Engineer: The target is a DUF6916 family protein from Tateyamaria.

Target sequence: MSDILKLTSDLFEPHVGADLIVHLDDGAPFPITLTKVTGAGNPVSEDEKSGGAAHTAFVLDLKGPVEPVLPSLTFPVSAENIPPTPVFISAHAQDEGGTYYSIVIS

Starting nanobody, numbered sequentially along the chain: QVQLVESGGGLVQSGDSLRLSCTASGRLSSFFIVGWYRQAPGKRRELVADILDDGRTLYADSVKGRFTISRDNTKDTVYLQMNSLKPEDTAVYYCNAYSKEEHENYWGKGTQVTVSS

The two are predicted to dock like this:
Amino acid sequence: MSDILKLTSDLFEPHVGADLIVHLDDGAPFPITLTKVTGAGNPVSEDEKSGGAAHTAFVLDLKGPVEPVLPSLTFPVSAENIPPTPVFISAHAQDEGGTYYSIVIS
Amino acid sequence: QVQLVESGGGLVQSGDSLRLSCTASGRLSSFFIVGWYRQAPGKRRELVADILDDGRTLYADSVKGRFTISRDNTKDTVYLQMNSLKPEDTAVYYCNAYSKEEHENYWGKGTQVTVSS
């Protein structure tokens, strides 16, 4: 039916400063803010979807509320023009301003 | 605690349309996300559609082009227009609201939609 979806960094760039929606085990939405997209290695021109440089390996940095803290697990994540896609989310830091997560796509 | 009350479910035939409504006991505009979810017997509850406070919408792939979410903050009501219904759409449909201030989700009790062939 659908082609195999390939996540590239350019899909997420428009959402920097906005929330991605994490879908919890009971289906509930949990928004966390995408703060930075960092590409790894050389971009791939064959996989470009929106006319810019795209990386197939990249890191998303995210910030959520101090609590609740998401466990480090795989959750579906969605945004406008990004269908719910399972990704591993890691909580790696916390301060009075929030809990900080990363998603590594490789 | 905010209460969400769904209405508009029922038994319909394949190809029919239904419109679900969900009315909040508090101000709907105070929620960052409102949306519709569904659960068929033996399955996990899944996204149908969300609408964010800035008007952006998110849809499950299985309903894109057939379902439309909208909200009217003056009536504290979120709607789901369901067109071209299929037997696979049979489920209990739940209204959800997410408070960004409280970091909490609120759920309605659900309304049954049954689509016969």

Analyst: The structures here are computed models, and every verdict on binding is a prediction read from a modelled interface, not a measurement.

Engineer: The first candidate carries K100R, E101R and H103Q, all in CDR3. Lys100 forms a salt bridge with the target's Asp19, Glu101 has no steady contact, and His103 rests against the target's Pro65. If these mutations went into the binder, would the complex be more or less stable?

Analyst: More stable, by prediction, so this becomes the running best. Arg100 keeps the salt bridge with Asp19. Gln103 stays against Pro65 and adds a hydrogen bond to the backbone of the target's Glu67, while Arg101 still touches nothing steadily. The new hydrogen bond is a likely contributor, but the three mutations came together and can't be credited separately.

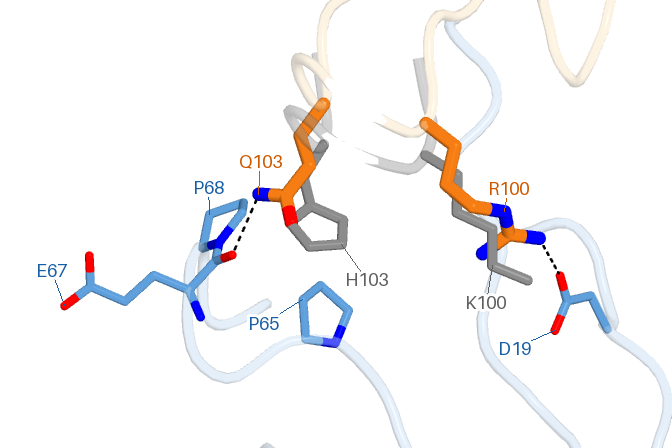
Close-up of K100R and H103Q, with the old side chains in gray, the new ones in orange and the target's Asp19, Pro65, Glu67 and Pro68 in blue. Throughout, dashed lines are the polar contacts of just the one model drawn; the discussion ignores those that don't recur across predictions.

Engineer: Next is R56S in CDR2. Arg56 lies against the target's Glu80. Does R56S give this binder better affinity than the running best has?

Analyst: No, poorer affinity is predicted, and the running best stays. Ser56 only grazes Glu80, and nearby Leu58 loses its contact with the target's Ser78. The likely reason is that serine is short and uncharged, so it offers an acidic neighbor less than arginine does.

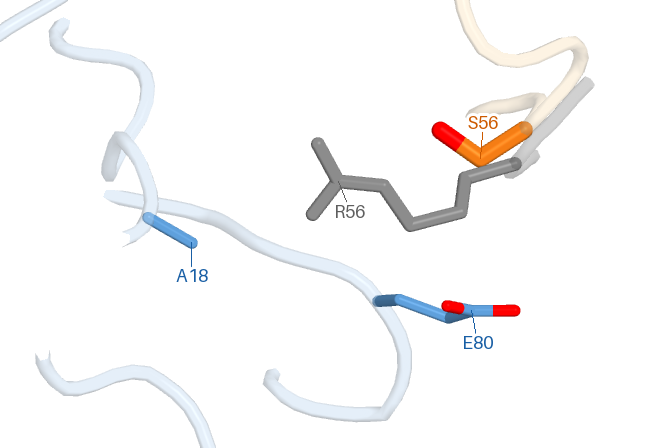
Close-up of R56S, with the target's Ala18 and Glu80.

Engineer: One position along, T57D. Thr57 makes only slight contact with the target's Glu80. Hypothetically, would T57D make this binder worse at binding the target or better?

Analyst: Much worse, by prediction, so the running best is unchanged. The model no longer places the binder on the target with any confidence, so there are no new contacts to read. A plausible cause is charge: aspartate puts a second negative group near Glu80.

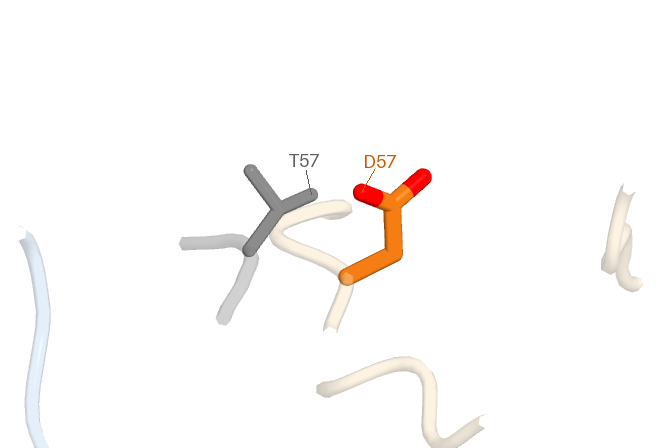
Close-up of T57D, with no target residue close enough to be drawn.

Engineer: Now L58I, also in CDR2. In the running best, Leu58 packs against the target's Ile21, Ser78, Ala79 and Glu80. Would the complex be more or less stable with isoleucine there?

Analyst: More stable, by prediction, and L58I joins the running best. Yet Ile58 keeps only Ser78 and Ala79 of those four contacts. The contact list therefore doesn't explain the gain. It shows only that a greasy side chain of the same size, differently branched, is favored here.

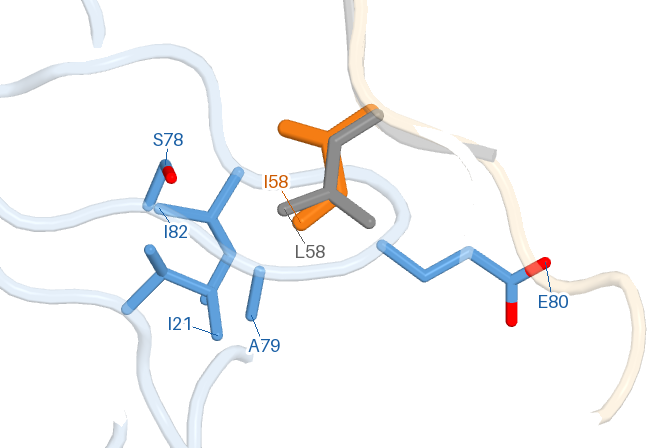
Close-up of L58I, with the target's Ile21, Ser78, Ala79, Glu80 and Ile82.

Engineer: The next candidate combines T57S, Y59W and Y98K. Thr57 lightly touches the target's Glu80, Tyr59 brushes Pro83 and Pro84, and Tyr98 in CDR3 packs on Pro31. Does this set give better affinity than the running best has?

Analyst: No, far poorer affinity is predicted, and the set is dropped. The binder settles in a different pose: Lys98 lies on the target's Phe88, Ser57 pairs backbone to backbone with Gly41, and Trp59 just reaches Thr38. Swapping an aromatic ring for a charged chain beside Pro31 may have helped to dislodge it, though the trio doesn't isolate Y98K.

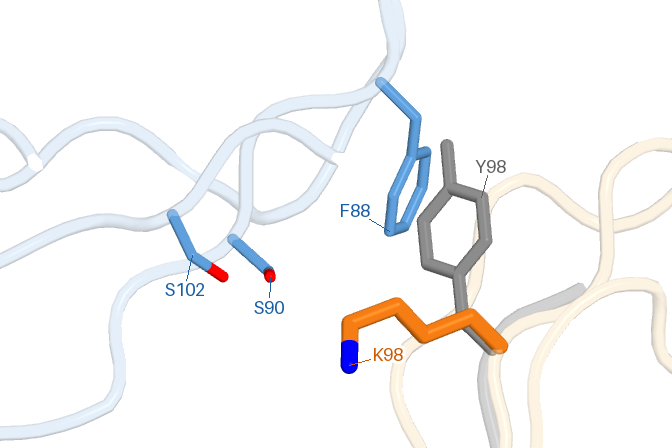
Close-up of Y98K, with the old binder laid onto the new pose and the target's Phe88, Ser90 and Ser102.

Engineer: Then I58W, Y98F and Q103F. Ile58 packs on the target's Ser78 and Ala79, Tyr98 on Pro31, and Gln103 on Pro65 with a hydrogen bond to the backbone of Glu67. Hypothetically, would these mutations make the binder worse or better?

Analyst: Far worse, by prediction, so the running best holds. Phe103 gathers more contacts, on the target's Phe30, Pro31, Pro65 and Pro68, and Phe98 touches Pro29 and Pro31. Arg56 even gains a salt bridge with Glu80. But the pose shifts, Trp58 leaves Ser78 and Ala79 for Pro84, Phe32 loses Asp19, and Gln103's hydrogen bond is gone. Tryptophan may simply be too bulky for the place isoleucine held, though the mutations aren't separated.

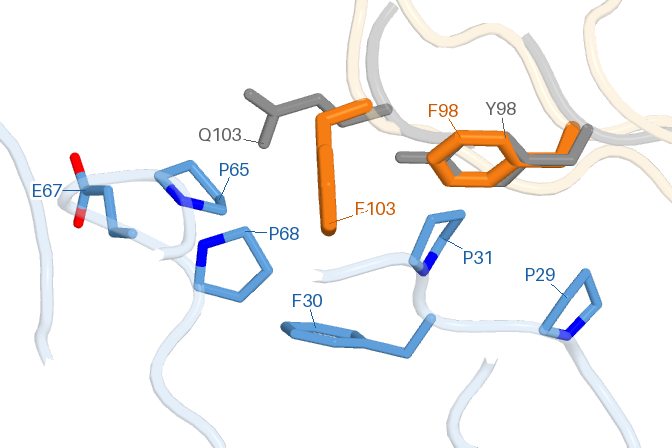
Close-up of Y98F and Q103F, with the target's Pro29, Phe30, Pro31, Pro65, Glu67 and Pro68.

Engineer: A single mutation in CDR3, N105F. Asn105 packs on the target's Ala28 and Pro29 and hydrogen-bonds to the backbone of Pro29. Would the complex be more or less stable?

Analyst: Much less stable, by prediction, and the running best remains. The model finds no dependable placement for the variant. Phenylalanine is larger and its side chain can't replace asparagine's hydrogen bond, which probably accounts for much of the loss.

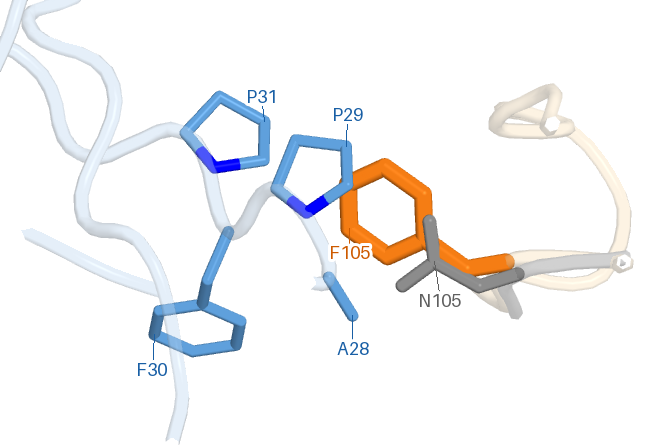
Close-up of N105F, with the variant laid onto the earlier design's pose and the target's Ala28, Pro29, Phe30 and Pro31.

Engineer: Next, F32L in CDR1 with R56H and Y59Q in CDR2. Phe32 packs on the target's Asp19 and Pro31, Arg56 on Glu80, and Tyr59 skims Pro83 and Pro84. Does this candidate have better affinity than the running best?

Analyst: No, poorer affinity is predicted, so it isn't carried forward. Leu32 keeps Pro31 but loses Asp19, His56 still covers Glu80, and Gln59 grazes only Pro84. Gln103 also loses its hydrogen bond to Glu67's backbone. The smaller side chain at 32 may explain the lost contact there, but the share of each mutation is unknown.

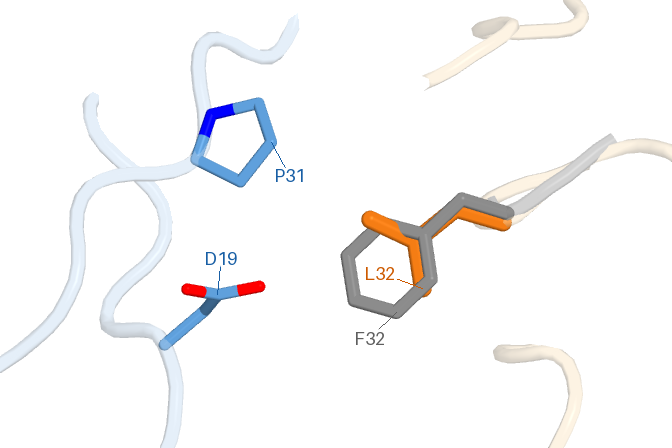
Close-up of F32L, with the target's Asp19 and Pro31.

Engineer: Y59I on its own. Tyr59 has only marginal contact with the target's Pro83 and Pro84. Hypothetically, would Y59I make this binder worse or better?

Analyst: Worse, by prediction, and the running best stands. Ile59 grazes Pro83 alone, while Ile58 picks up the target's Ile21. Those small changes don't clearly explain the drop; losing the aromatic ring is the obvious chemical difference.

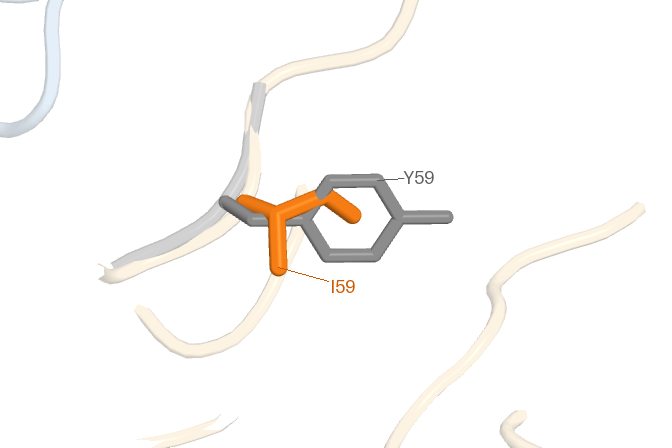
Close-up of Y59I, with no target residue close enough to be drawn.

Engineer: Now F32H, I33V and R56N. Phe32 packs on the target's Asp19 and Pro31, Ile33 on Pro29 and Pro31, and Arg56 on Glu80. More stable or less?

Analyst: Less stable, by prediction, so nothing changes in the running best. His32 hydrogen-bonds to Asp19 and stays on Pro31, and Asn56 still sits against Glu80. Val33, however, keeps Pro29 and loses Pro31, as might be expected of a smaller side chain. Whether that drives the result can't be told from a triple change.

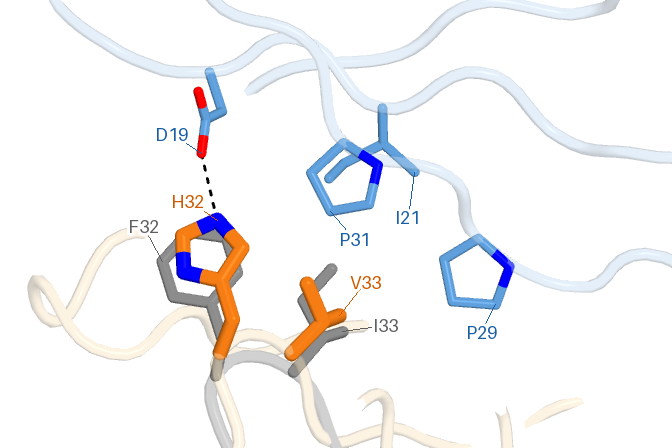
Close-up of F32H and I33V, with the target's Asp19, Ile21, Pro29 and Pro31.

Engineer: Another trio: I33L, Y59F and Y98T. Ile33 packs on the target's Pro29 and Pro31, Tyr59 brushes Pro83 and Pro84, and Tyr98 packs on Pro31. Does it improve affinity over the running best?

Analyst: No, far poorer affinity is predicted, and the trio is set aside. Leu33 trades Pro31 for Ile21, Phe59 touches what tyrosine did, and Thr98 stays on Pro31. There are gains: Arg56 hydrogen-bonds to the target's His15, and Thr57's backbone to Glu80. But Tyr37 loses His23, Asn105 no longer packs on Pro29, and Gln103's hydrogen bond disappears. Threonine offers Pro31 much less surface than tyrosine, a possible but unisolated cause.

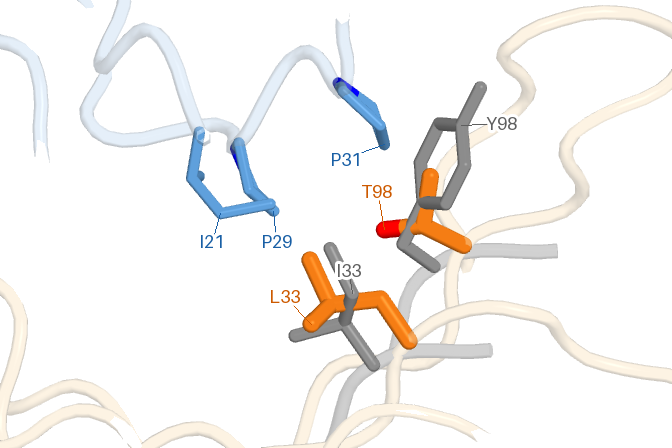
Close-up of I33L and Y98T, with the target's Ile21, Pro29 and Pro31.

Engineer: Then I33N, R56F and R100K. Ile33 lies on the target's Pro29 and Pro31, Arg56 on Glu80, and Arg100 holds a salt bridge with Asp19. Would this make the binder worse or better?

Analyst: Far worse, by prediction, and the running best is kept. No trustworthy pose emerges, so no new contacts can be described. I33N puts a polar group against two prolines, and R56F removes a positive charge near Glu80; either could hurt. R100K looks a less likely culprit, since the starting Lys100 made the same salt bridge.

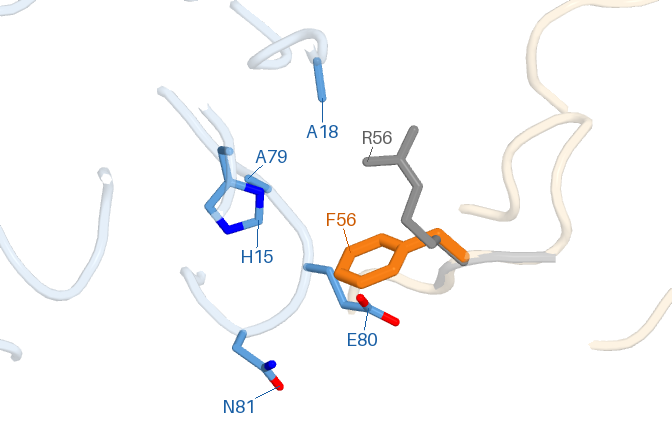
Close-up of R56F, with the variant laid onto the earlier design's pose and the target's His15, Ala18, Ala79, Glu80 and Asn81.

Engineer: Next, R56S returns alongside Y59F and Y98H. Arg56 packs on the target's Glu80, Tyr59 lightly meets Pro83 and Pro84, and Tyr98 packs on Pro31. Is the complex more stable, less stable or about equal?

Analyst: About equally stable, by prediction, so the running best isn't replaced. Ser56 keeps its contact with Glu80 this time, and Phe59 matches tyrosine's light touch. His98 stays on Pro31 and adds a hydrogen bond to the backbone of Pro29. That bond may offset the cost predicted for R56S alone, but Y59F could also play a part.

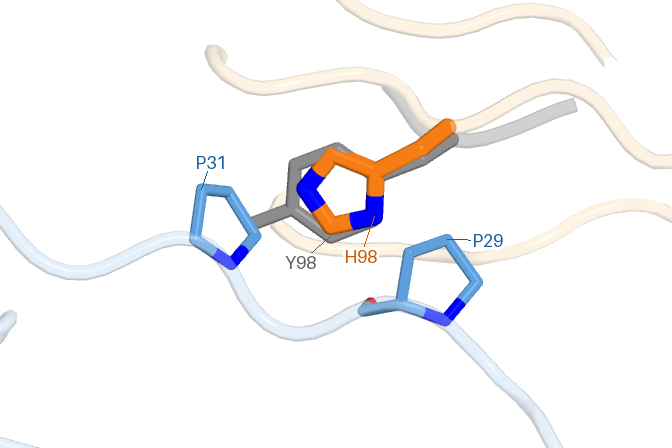
Close-up of Y98H, with the target's Pro29 and Pro31.

Engineer: Now R56P, T57N and N105T. Arg56 packs on the target's Glu80, Thr57 barely reaches it, and Asn105 packs on Ala28 and Pro29 with a hydrogen bond to Pro29's backbone. Better affinity than the running best?

Analyst: No, far poorer affinity is predicted, and the running best stays in place. The binder again lacks a reliable position on the target. R56P gives up arginine's charge and reach, and N105T shortens a side chain at a well-used contact. Both are plausible causes, and neither is isolated.

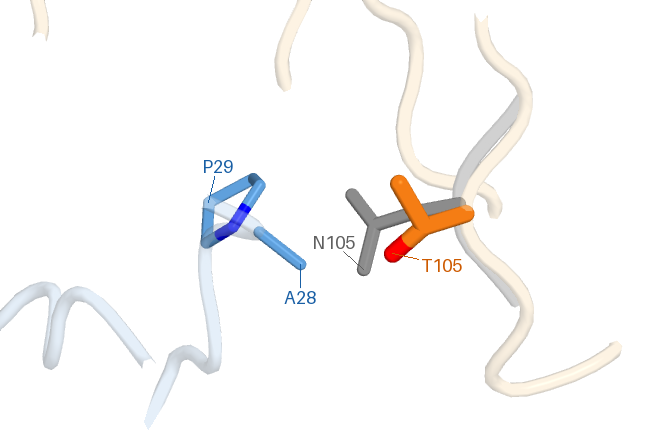
Close-up of N105T, with the target's Ala28 and Pro29.

Engineer: The next set is D50T, Y59S and N96Y. Asp50 lightly touches the target's Ile21, His23 and Pro29, Tyr59 brushes Pro83 and Pro84, and Asn96 packs on Pro29. Worse or better?

Analyst: Far worse, by prediction, so the set is rejected. The modelled placement can't be trusted, which leaves no contacts to compare. N96Y puts a much larger side chain where asparagine met Pro29, so crowding is possible, but D50T and Y59S changed too.

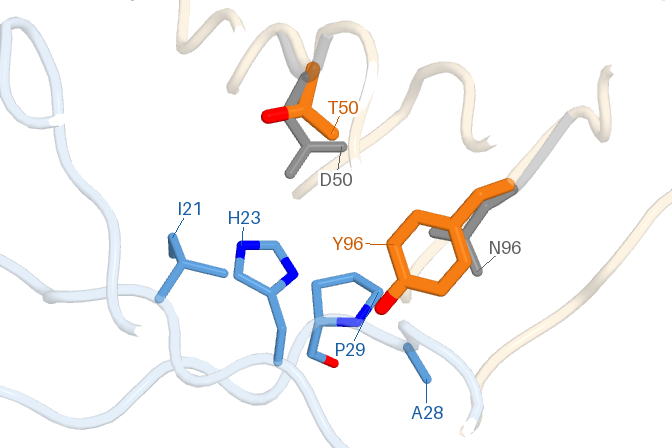
Close-up of D50T and N96Y, with the variant laid onto the earlier design's pose and the target's Ile21, His23, Ala28 and Pro29.

Engineer: And Y59H, N96A and Y98F? Tyr59 skims the target's Pro83 and Pro84, Asn96 packs on Pro29, and Tyr98 packs on Pro31. More stable or less?

Analyst: Much less stable, by prediction, and the running best is retained. His59 and Phe98 keep their predecessors' contacts, but Ala96 has no steady contact at all, and Gln103 loses its hydrogen bond to Glu67's backbone. Alanine is probably too small to replace asparagine against Pro29, though the mutations weren't tested apart.

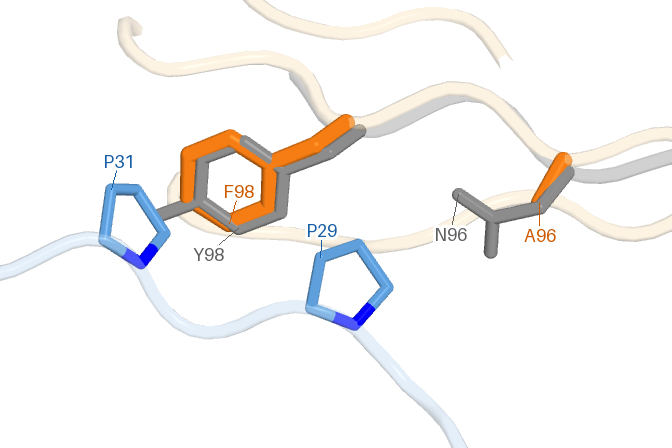
Close-up of N96A and Y98F, with the target's Pro29 and Pro31.

Engineer: Which design comes out best overall?

Analyst: The one with K100R, E101R, H103Q and L58I. It is predicted to bind far better than the starting nanobody.

Final sequence: QVQLVESGGGLVQSGDSLRLSCTASGRLSSFFIVGWYRQAPGKRRELVADILDDGRTIYADSVKGRFTISRDNTKDTVYLQMNSLKPEDTAVYYCNAYSRREQENYWGKGTQVTVSS

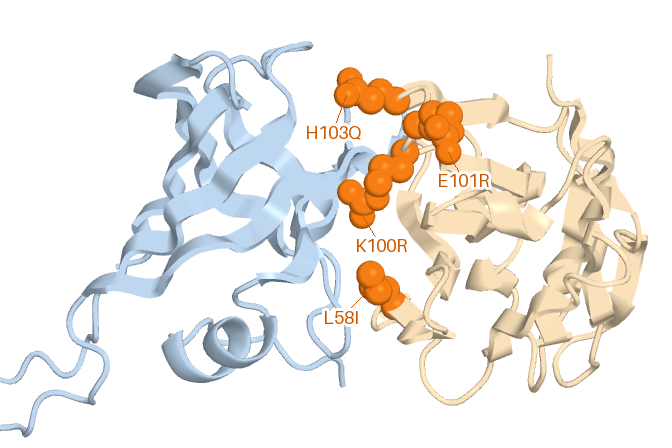
The whole final complex, with the target in pale blue, the binder in pale orange and the side chains that differ from the start as orange spheres.

Engineer: So what does this target want from a binder?

Analyst: The predictions favor a close fit to the target's prolines, with polar and charged contacts around it. At 105, keep asparagine for Ala28 and Pro29; phenylalanine alone is predicted to be very costly. Asn96 also serves Pro29, and both sets that replaced it fare far worse. Ile33 and Tyr98 cover Pro31. No change at 33 helps, though all came in groups. At 98, histidine is tolerated in one group, while those with lysine, threonine or phenylalanine fall far behind.

At the edges, charge matters. Position 100 suits a positive side chain facing Asp19, and arginine at 56 suits Glu80. Avoid aspartate at 57, near that same glutamate. Gln103 adds a useful hydrogen bond to Glu67's backbone. At 58, favor compact, greasy isoleucine and be wary of tryptophan, which was tried only in a group. Keep Tyr59 over isoleucine, even though its contacts are slight.

The broader lesson is that more contacts don't guarantee a better prediction: L58I gains with fewer, and the set with Q103F loses despite that residue's additional ones.